Student: The target is an Lrp/AsnC family transcriptional regulator from an uncultured Tateyamaria species.

Target sequence: MLDDVDRRILRHWQSDPSLAPTELAERARVSAGQLARRQAKMRAAGLVHGVQAMIDWAALGYAVEVSLRVTLDKTQGSAFDEFIDAARDVPEVIEIQTFLGRVDVRLSVIARDMAHYQHLYRSRILTLPHISDIEALMHVARIKSDEALPL

Starting minibinder: DNRKTVLIRIRAGRENGEKKFFATVLAGKGNRPLRPWFKDIPFDTRIEAFDFAFAKMLWALSIL

Modelled complex:
Amino acid sequence: MLDDVDRRILRHWQSDPSLAPTELAERARVSAGQLARRQAKMRAAGLVHGVQAMIDWAALGYAVEVSLRVTLDKTQGSAFDEFIDAARDVPEVIEIQTFLGRVDVRLSVIARDMAHYQHLYRSRILTLPHISDIEALMHVARIKSDEALPL
Amino acid sequence: DNRKTVLIRIRAGRENGEKKFFATVLAGKGNRPLRPWFKDIPFDTRIEAFDFAFAKMLWALSIL
Repeated sequence: MLDDVDRRILRHWQSDPSLAPTELAERARVSAGQLARRQAKMRAAGLVHGVQAMIDWAALGYAVEVSLRVTLDKTQGSAFDEFIDAARDVPEVIEIQTFLGRVDVRLSVIARDMAHYQHLYRSRILTLPHISDIEALMHVARIKSDEALPL
Repeated sequence: DNRKTVLIRIRAGRENGEKKFFATVLAGKGNRPLRPWFKDIPFDTRIEAFDFAFAKMLWALSIL
């Protein structure tokens, strides 16, 4: 269970994970020793899983981003967990969100280009277990420069 | 805004008691509502439904 001091540390840490320990301690109004002890406890308890860089996928050559909205066939009680576990193994799936309602899961998928997306869909997405329906929403940000060539 | 948007839906279902996969393609430009270019086109396999929808998506992007 988090106390008020832990919550204060997390508030500042979440806002800027790159803060030096002394700066974070100052903002959270704790000593450096107290900060180190509390961070260690939170990590050991599984309350903090790590720190992750925010990366510009487009700058790395991933020009396509697709939002997949998936409805599962949940006749088996394990369907949801099996789908999620399999989806986590797909590197190009950069986000998984779960819902209550008609849509069960939303996947954010990146690809270098449309040909890569087509291949990824056929080889990795269609093989995910328990799919009933998939909706794909394609956002094309550079319409003039990304206009599809006649195929 | 000149952003193009295409929505592809592949839905498992039945037609005359047979398992089918239905492809839908909606497309639009800017802030306009997406309009159905193809709705519930039936195929025997999910791969066929996707291949159809993917080809129609490329076509829609080329003429929007």

Tutor: Every structure and binding effect we discuss is a computational prediction, not a measurement.

Student: What happens in the first trial, K4R/I10K/R46I?

Tutor: The variant is expected to be a weaker binder than the starting design, and it cannot be placed reliably on the target. Originally, the binder's Lys4 and Ile10 pair their backbones with the target's Val140 and Ile134. Its helix residue Arg46 rests against the target's Leu126 and Ile131 and hydrogen-bonds to the backbone of Ile131 and Ser132. An isoleucine side chain cannot make those bonds, though any of the substitutions could be responsible.

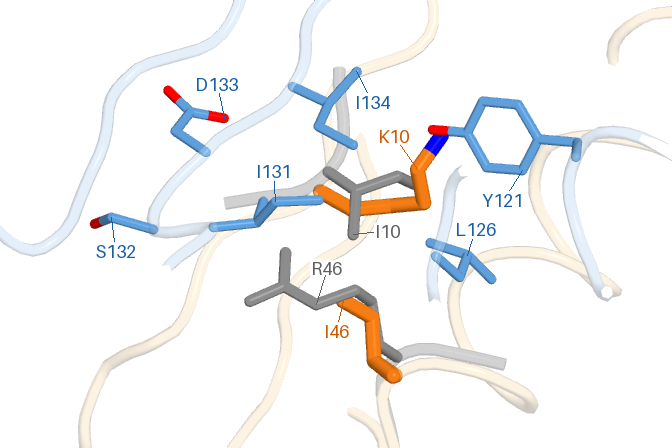
I10K and R46I near the target's Leu126, Ile131, Ser132 and Ile134, with old side chains gray, new ones orange and target residues blue. These views use one predicted model apiece and draw its polar contacts as dashes; the description keeps to bonds found in a majority of the models.

Student: What about V6T, in the binder's first strand?

Tutor: It is predicted to be neutral. Valine and threonine, similar in shape, make the same backbone hydrogen bond with the target's Met138. We keep the starting design.

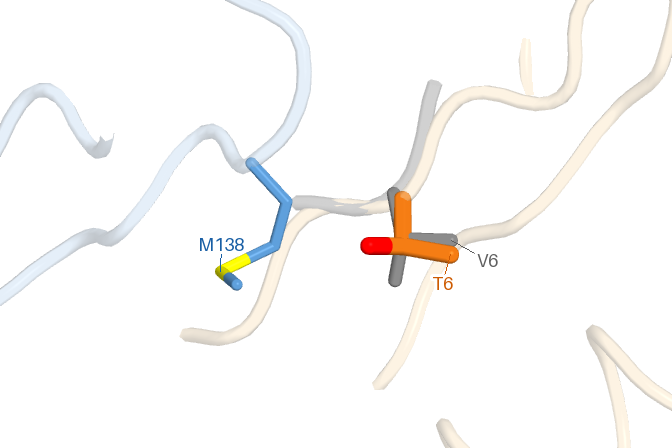
V6T beside the target's Met138.

Student: And R3K, in the loop before that strand?

Tutor: Again the prediction is neutral, and the substitution is not kept. Arginine only grazes the target's Val140, while lysine keeps the charge and grazes Val140 and Ala141.

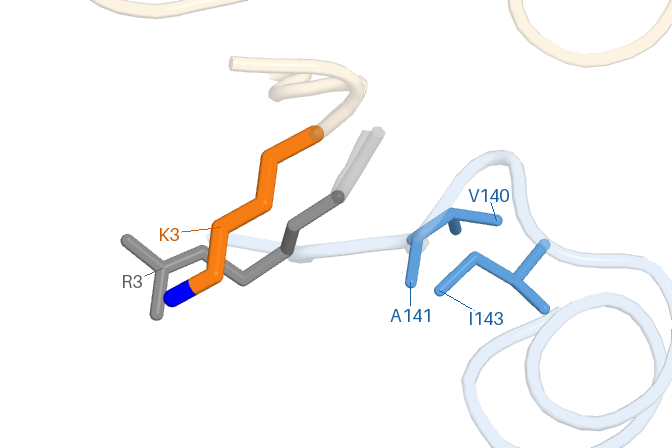
R3K with the target's Val140, Ala141 and Ile143.

Student: How does T5W/I47K/F50W fare?

Tutor: It is predicted to be deleterious, with no trustworthy model of the complex. In the starting design, Thr5 lies against the target's Leu137, Ile47 against its Leu126, and Phe50 against its Gln118, Tyr121 and Arg122. The tryptophans may crowd these sites, or lysine may suit a hydrophobic neighbor poorly.

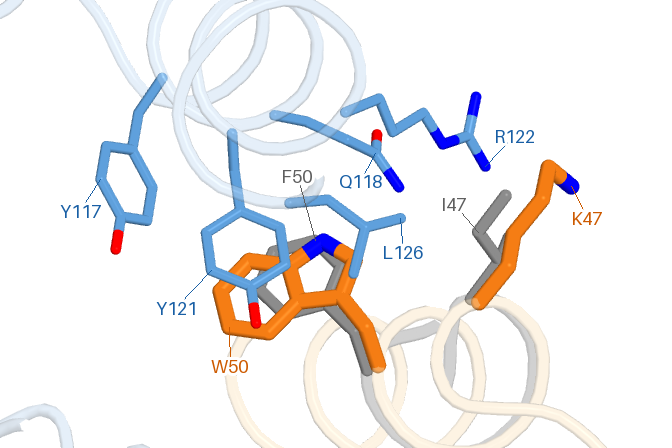
F50W and I47K near the target's Gln118, Tyr121, Arg122 and Leu126.

Student: What does I8T do, midway along the first strand?

Tutor: This variant is expected to be a much stronger binder, and it becomes the best design so far. Either residue makes a backbone hydrogen bond with the target's Ala136. Elsewhere, the binder's Arg9 gains a salt bridge with the target's Asp133 but nears its like-charged Arg102, while the binder's Lys4 and Leu61 lose their contacts with Val140. These mixed shifts do not explain so large a gain.

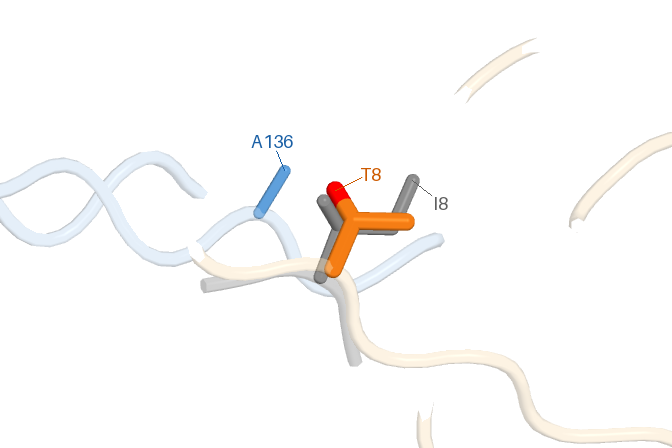
I8T beside the target's Ala136.

Student: From there, what about R11E/F50D/L58N?

Tutor: The set is predicted to be strongly deleterious. Strand residue Arg11 lay against the target's Asp133, where glutamate now brings like charges together. In the helix, Asp50 hydrogen-bonds to the target's Tyr121 but gives up phenylalanine's contacts with Gln118 and Arg122, and Asn58 hardly reaches Met114, which leucine covered. The binder also loses its Arg9 salt bridge to Asp133 and its Ala12 pairing with Ser132. Repulsion and poorer packing probably both contribute.

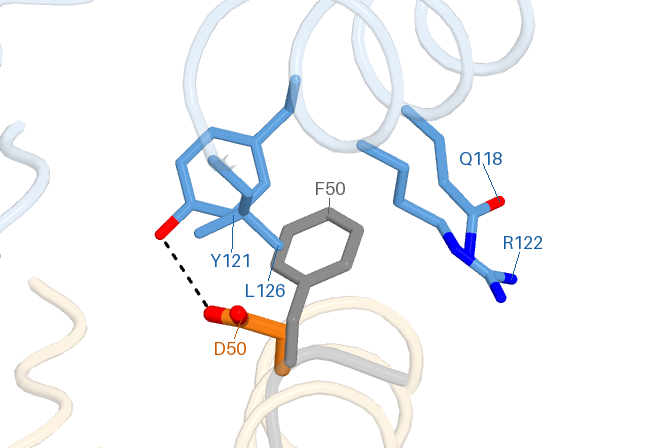
F50D with the target's Gln118, Tyr121, Arg122 and Leu126.

Student: And L7Q/R46K/F50Y?

Tutor: That is expected to be a much weaker binder. Gln7 sits closer to the target's Leu137 than leucine did, and Tyr50 retains phenylalanine's partners while adding Leu126. But Lys46 trades arginine's packing and bonds around Ile131 and Ser132 for a hydrogen bond to the Leu126 backbone, and the binder's Phe54 loses the target's Tyr117. Positive charge alone may not replace arginine's broad guanidinium group, although this trial does not isolate that.

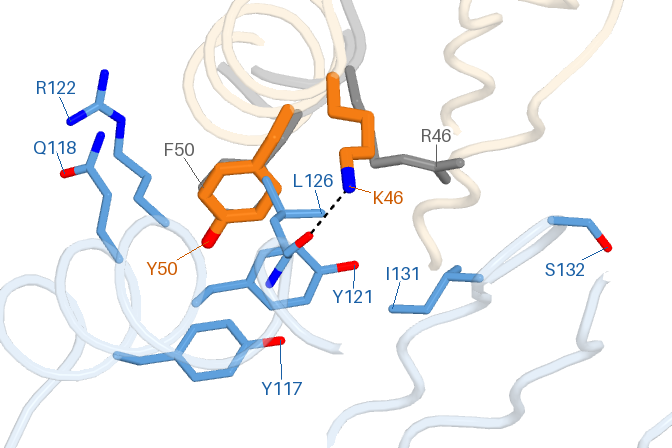
F50Y and R46K near the target's Tyr121, Arg122, Leu126, Ile131 and Ser132.

Student: What does L7D do alone?

Tutor: It is predicted to be deleterious. Leucine only brushes the target's strand from Glu135 to Leu137, whereas aspartate presses against Glu135. Repulsion between the carboxylates is a likely cause.

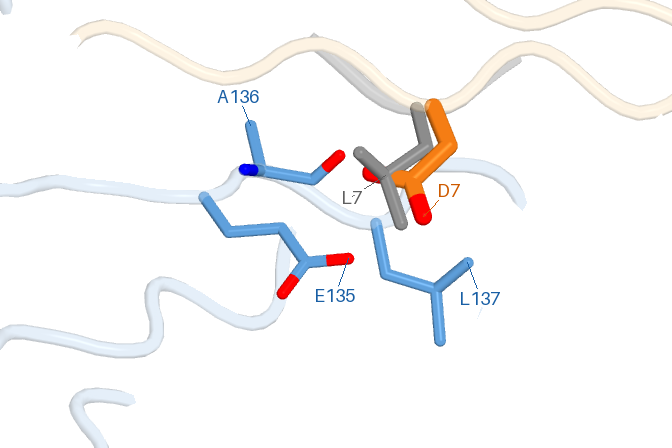
L7D with the target's Glu135, Ala136 and Leu137.

Student: How about I10W/D51S/F54V?

Tutor: A much weaker binder is expected, and its position on the target is uncertain. Serine cannot form Asp51's salt bridge with the target's Arg122, and valine is small for Phe54's place against Met114, Tyr117 and Gln118. Tryptophan also adds bulk where the binder pairs with Ile134. Their effects cannot be separated.

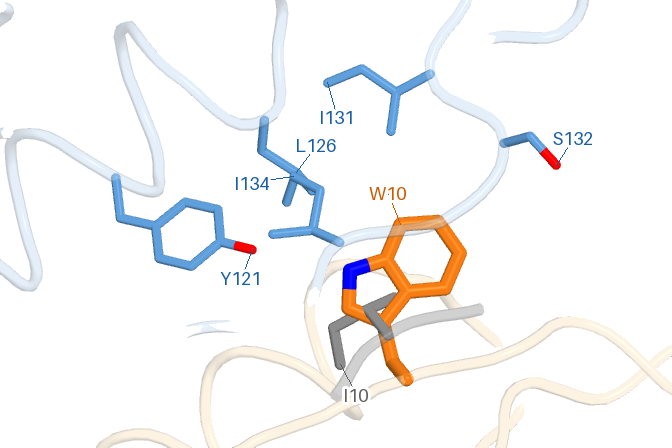
I10W near the target's Tyr121, Leu126, Ile131 and Ile134.

Student: What comes of L7R/T8F/I47L?

Tutor: These substitutions are predicted to be strongly deleterious, leaving no dependable bound structure. Leu7 and Ile47 previously met the target only lightly, while Thr8 paired with its Ala136. A phenyl ring might not fit there, but the other changes remain suspects too.

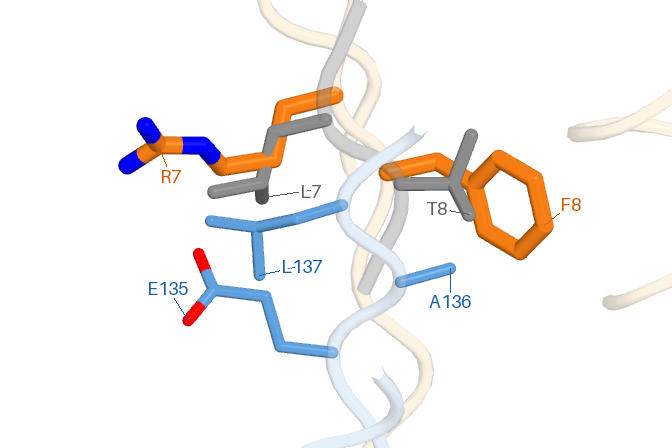
T8F and L7R along the target's Glu135, Ala136 and Leu137.

Student: And R46Y by itself?

Tutor: It is expected to be a weaker binder than the best design so far. Tyrosine still meets the target's Leu126 but loses the packing against Ile131 and the bonds to the Ile131 and Ser132 backbone. This suggests that arginine's reach and hydrogen-bond donors matter, consistent with the earlier replacements here.

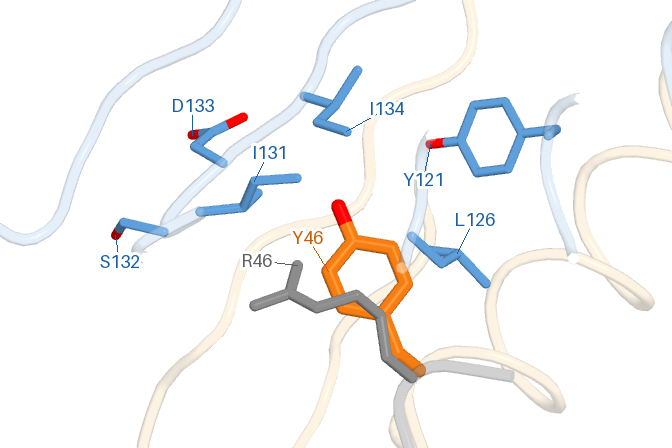
R46Y with the target's Leu126, Ile131 and Ser132.

Student: What happens with V6T/R9A/G28A?

Tutor: The combination is predicted to be beneficial and becomes the best design so far. Val6 had only slight contact in this background, and Thr6 restores the backbone bond with the target's Met138. Ala9 still touches the target's Glu135, giving up arginine's salt bridges with Asp133 and Glu135 but also its proximity to Arg102. Position 28, in the second strand, has no persistent target contact either way. Restored pairing or relieved repulsion could help, though V6T alone was neutral earlier.

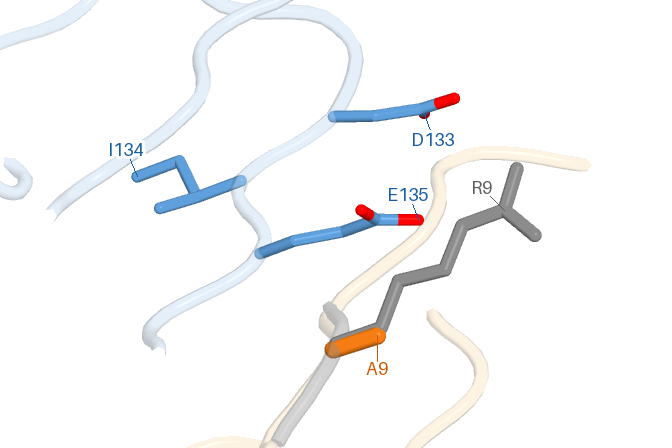
R9A beside the target's Asp133, Ile134 and Glu135.

Student: Building on that, what about L7M/I10T/R11Q?

Tutor: The prediction is deleterious. Met7 makes fuller contact than leucine, meeting the target's Glu135 and Leu137. Thr10 keeps the backbone bond with Ile134, and Gln11 stays against Asp133. The contacts offer no clear explanation, though losing a hydrophobic side chain at 10 or a positive charge at 11 might matter.

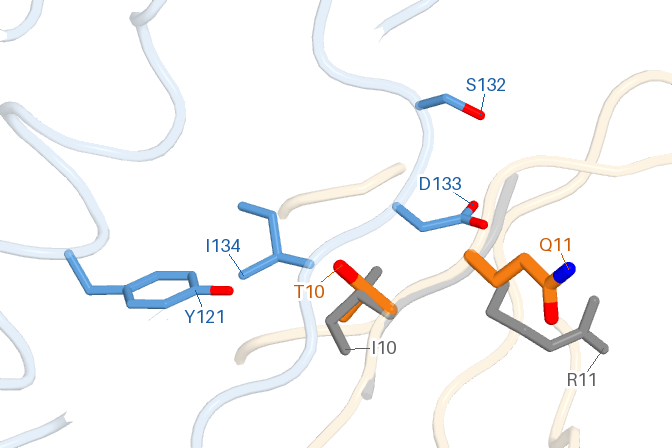
I10T and R11Q near the target's Tyr121, Asp133 and Ile134.

Student: And L7I/A12I/L58H?

Tutor: This one is expected to be a weaker binder. Ile7 gains contact with the target's Glu135 and Leu137. Ile12 touches Ser132 and still bonds to Asp133, but lacks alanine's backbone pairing with Ser132, and His58 loses leucine's contact with Met114. Either loss could outweigh the added packing.

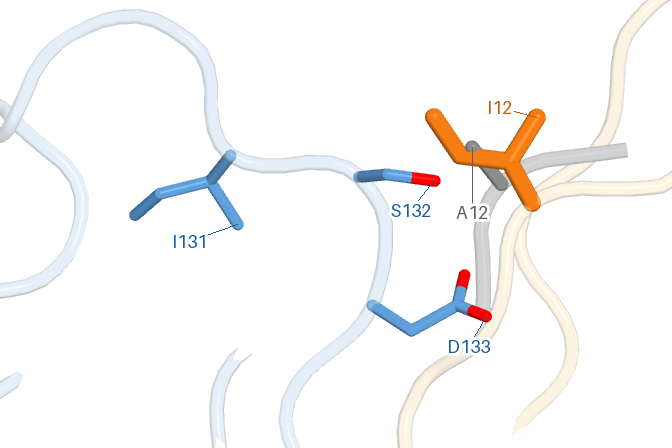
A12I with the target's Ile131, Ser132 and Asp133.

Student: How does T6Y/A12Y/M57W turn out?

Tutor: It is predicted to be strongly deleterious, and no convincing complex emerges. Thr6 and Ala12 paired with the target's Met138 and Ser132, while helix residue Met57 nestled against its Met114 and Met138. Large aromatic rings may overfill one or more of these places.

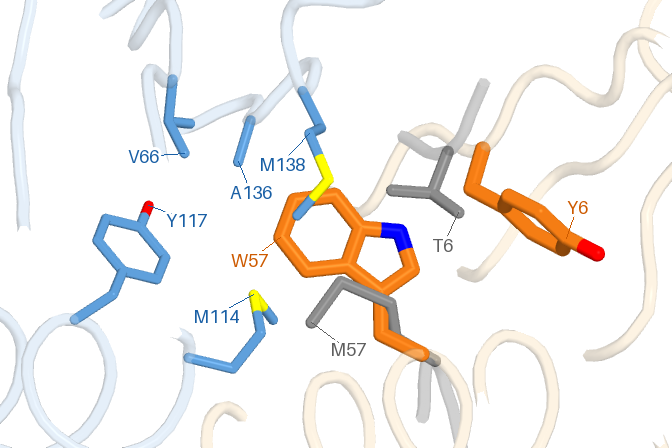
M57W and T6Y near the target's Met114, Tyr117 and Met138.

Student: What about I10R/R46N/F50N?

Tutor: The result is expected to be a much weaker binder. Arg10 keeps the pairing with the target's Ile134 and adds a bond to the Ser132 backbone. However, the short Asn46 loses arginine's contacts, and Asn50 bonds to Tyr121 and touches Leu126 but leaves Gln118 and Arg122. New hydrogen bonds apparently do not make up for what the helix loses.

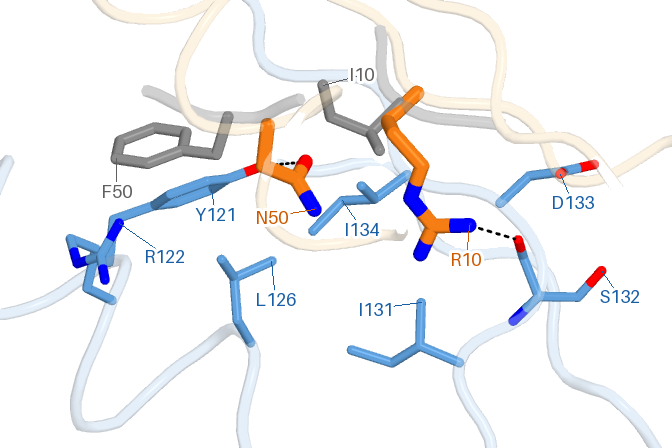
F50N and I10R near the target's Tyr121, Arg122, Leu126, Ser132 and Ile134.

Student: And R35E, in the binder's third strand?

Tutor: It is predicted to be beneficial, giving a new best design so far. Neither side chain makes lasting contact with the target. Elsewhere, the binder's Lys4 regains its backbone bond with Val140, and Thr5 now touches and hydrogen-bonds to the target's His139. The effect is presumably indirect, perhaps through the binder's fold or overall charge.

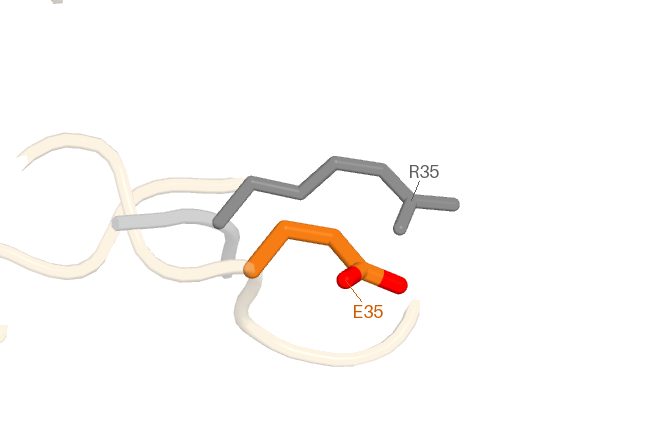
R35E, with no target residue close enough to be drawn.

Student: What does R3A/E15Q/T24S do?

Tutor: It is expected to be a stronger binder, and these substitutions are kept. Ala3 skims the target's Val140 and Ala141, as arginine did, and also His139. Positions 15 and 24, in the first and second strands, stay clear of the target. The binder's Leu7 settles against Leu137, while Ala9 leaves Glu135. These small shifts do not identify a cause.

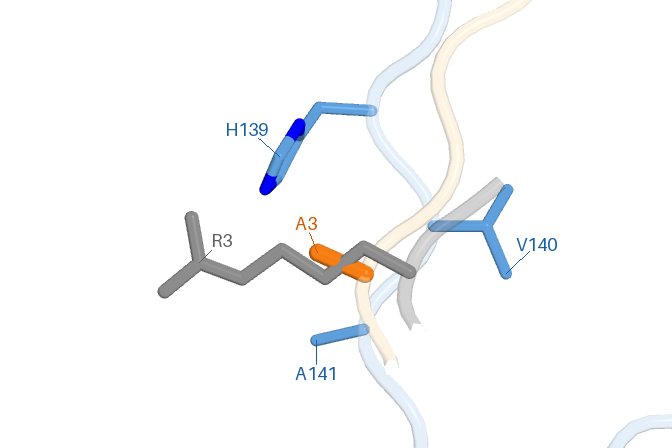
R3A with the target's His139, Val140 and Ala141.

Student: Which design is best overall?

Tutor: That last one, carrying R3A/V6T/T8 in place of its original residues, where Thr8 comes from I8T, along with R9A/E15Q/T24S/G28A/R35E. It is expected to be a much stronger binder than the start, with a confidently modelled interface.

Final sequence: DNAKTTLTAIRAGRQNGEKKFFASVLAAKGNRPLEPWFKDIPFDTRIEAFDFAFAKMLWALSIL

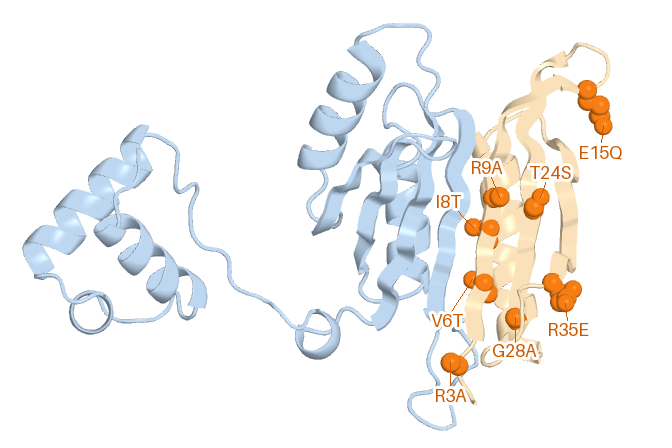
The final complex, with the target pale blue, the binder pale orange and side chains that differ from the start as orange spheres.

Student: So what does this target want from a binder?

Tutor: The predictions favor a strand whose positions 4, 6, 8, 10 and 12 pair with the target's backbone from Val140 to Ser132. They favor threonine at 8, the clearest single gain, and retain threonine at 6, isoleucine at 10 and alanine at 12. Between these, the binder's Thr5 bonds to His139, Leu7 meets Leu137 and Arg11 lies against Asp133.

On the helix, they favor Arg46 reaching the target's Ile131 and Ser132 backbone, and an acidic residue at 51 facing Arg122. The hydrophobic Phe50, Phe54, Met57, Leu58 and Leu61 cover the surface around the target's Met114, Tyr117, Gln118, Tyr121, Met138 and Val140.

They disfavor aspartate at 7, beside the target's Glu135, and tyrosine at 46. With less certainty, because these came in combinations, they disfavor an acid at 11, bulky rings at the strand's pairing positions, and small or polar replacements on the helix's hydrophobic face.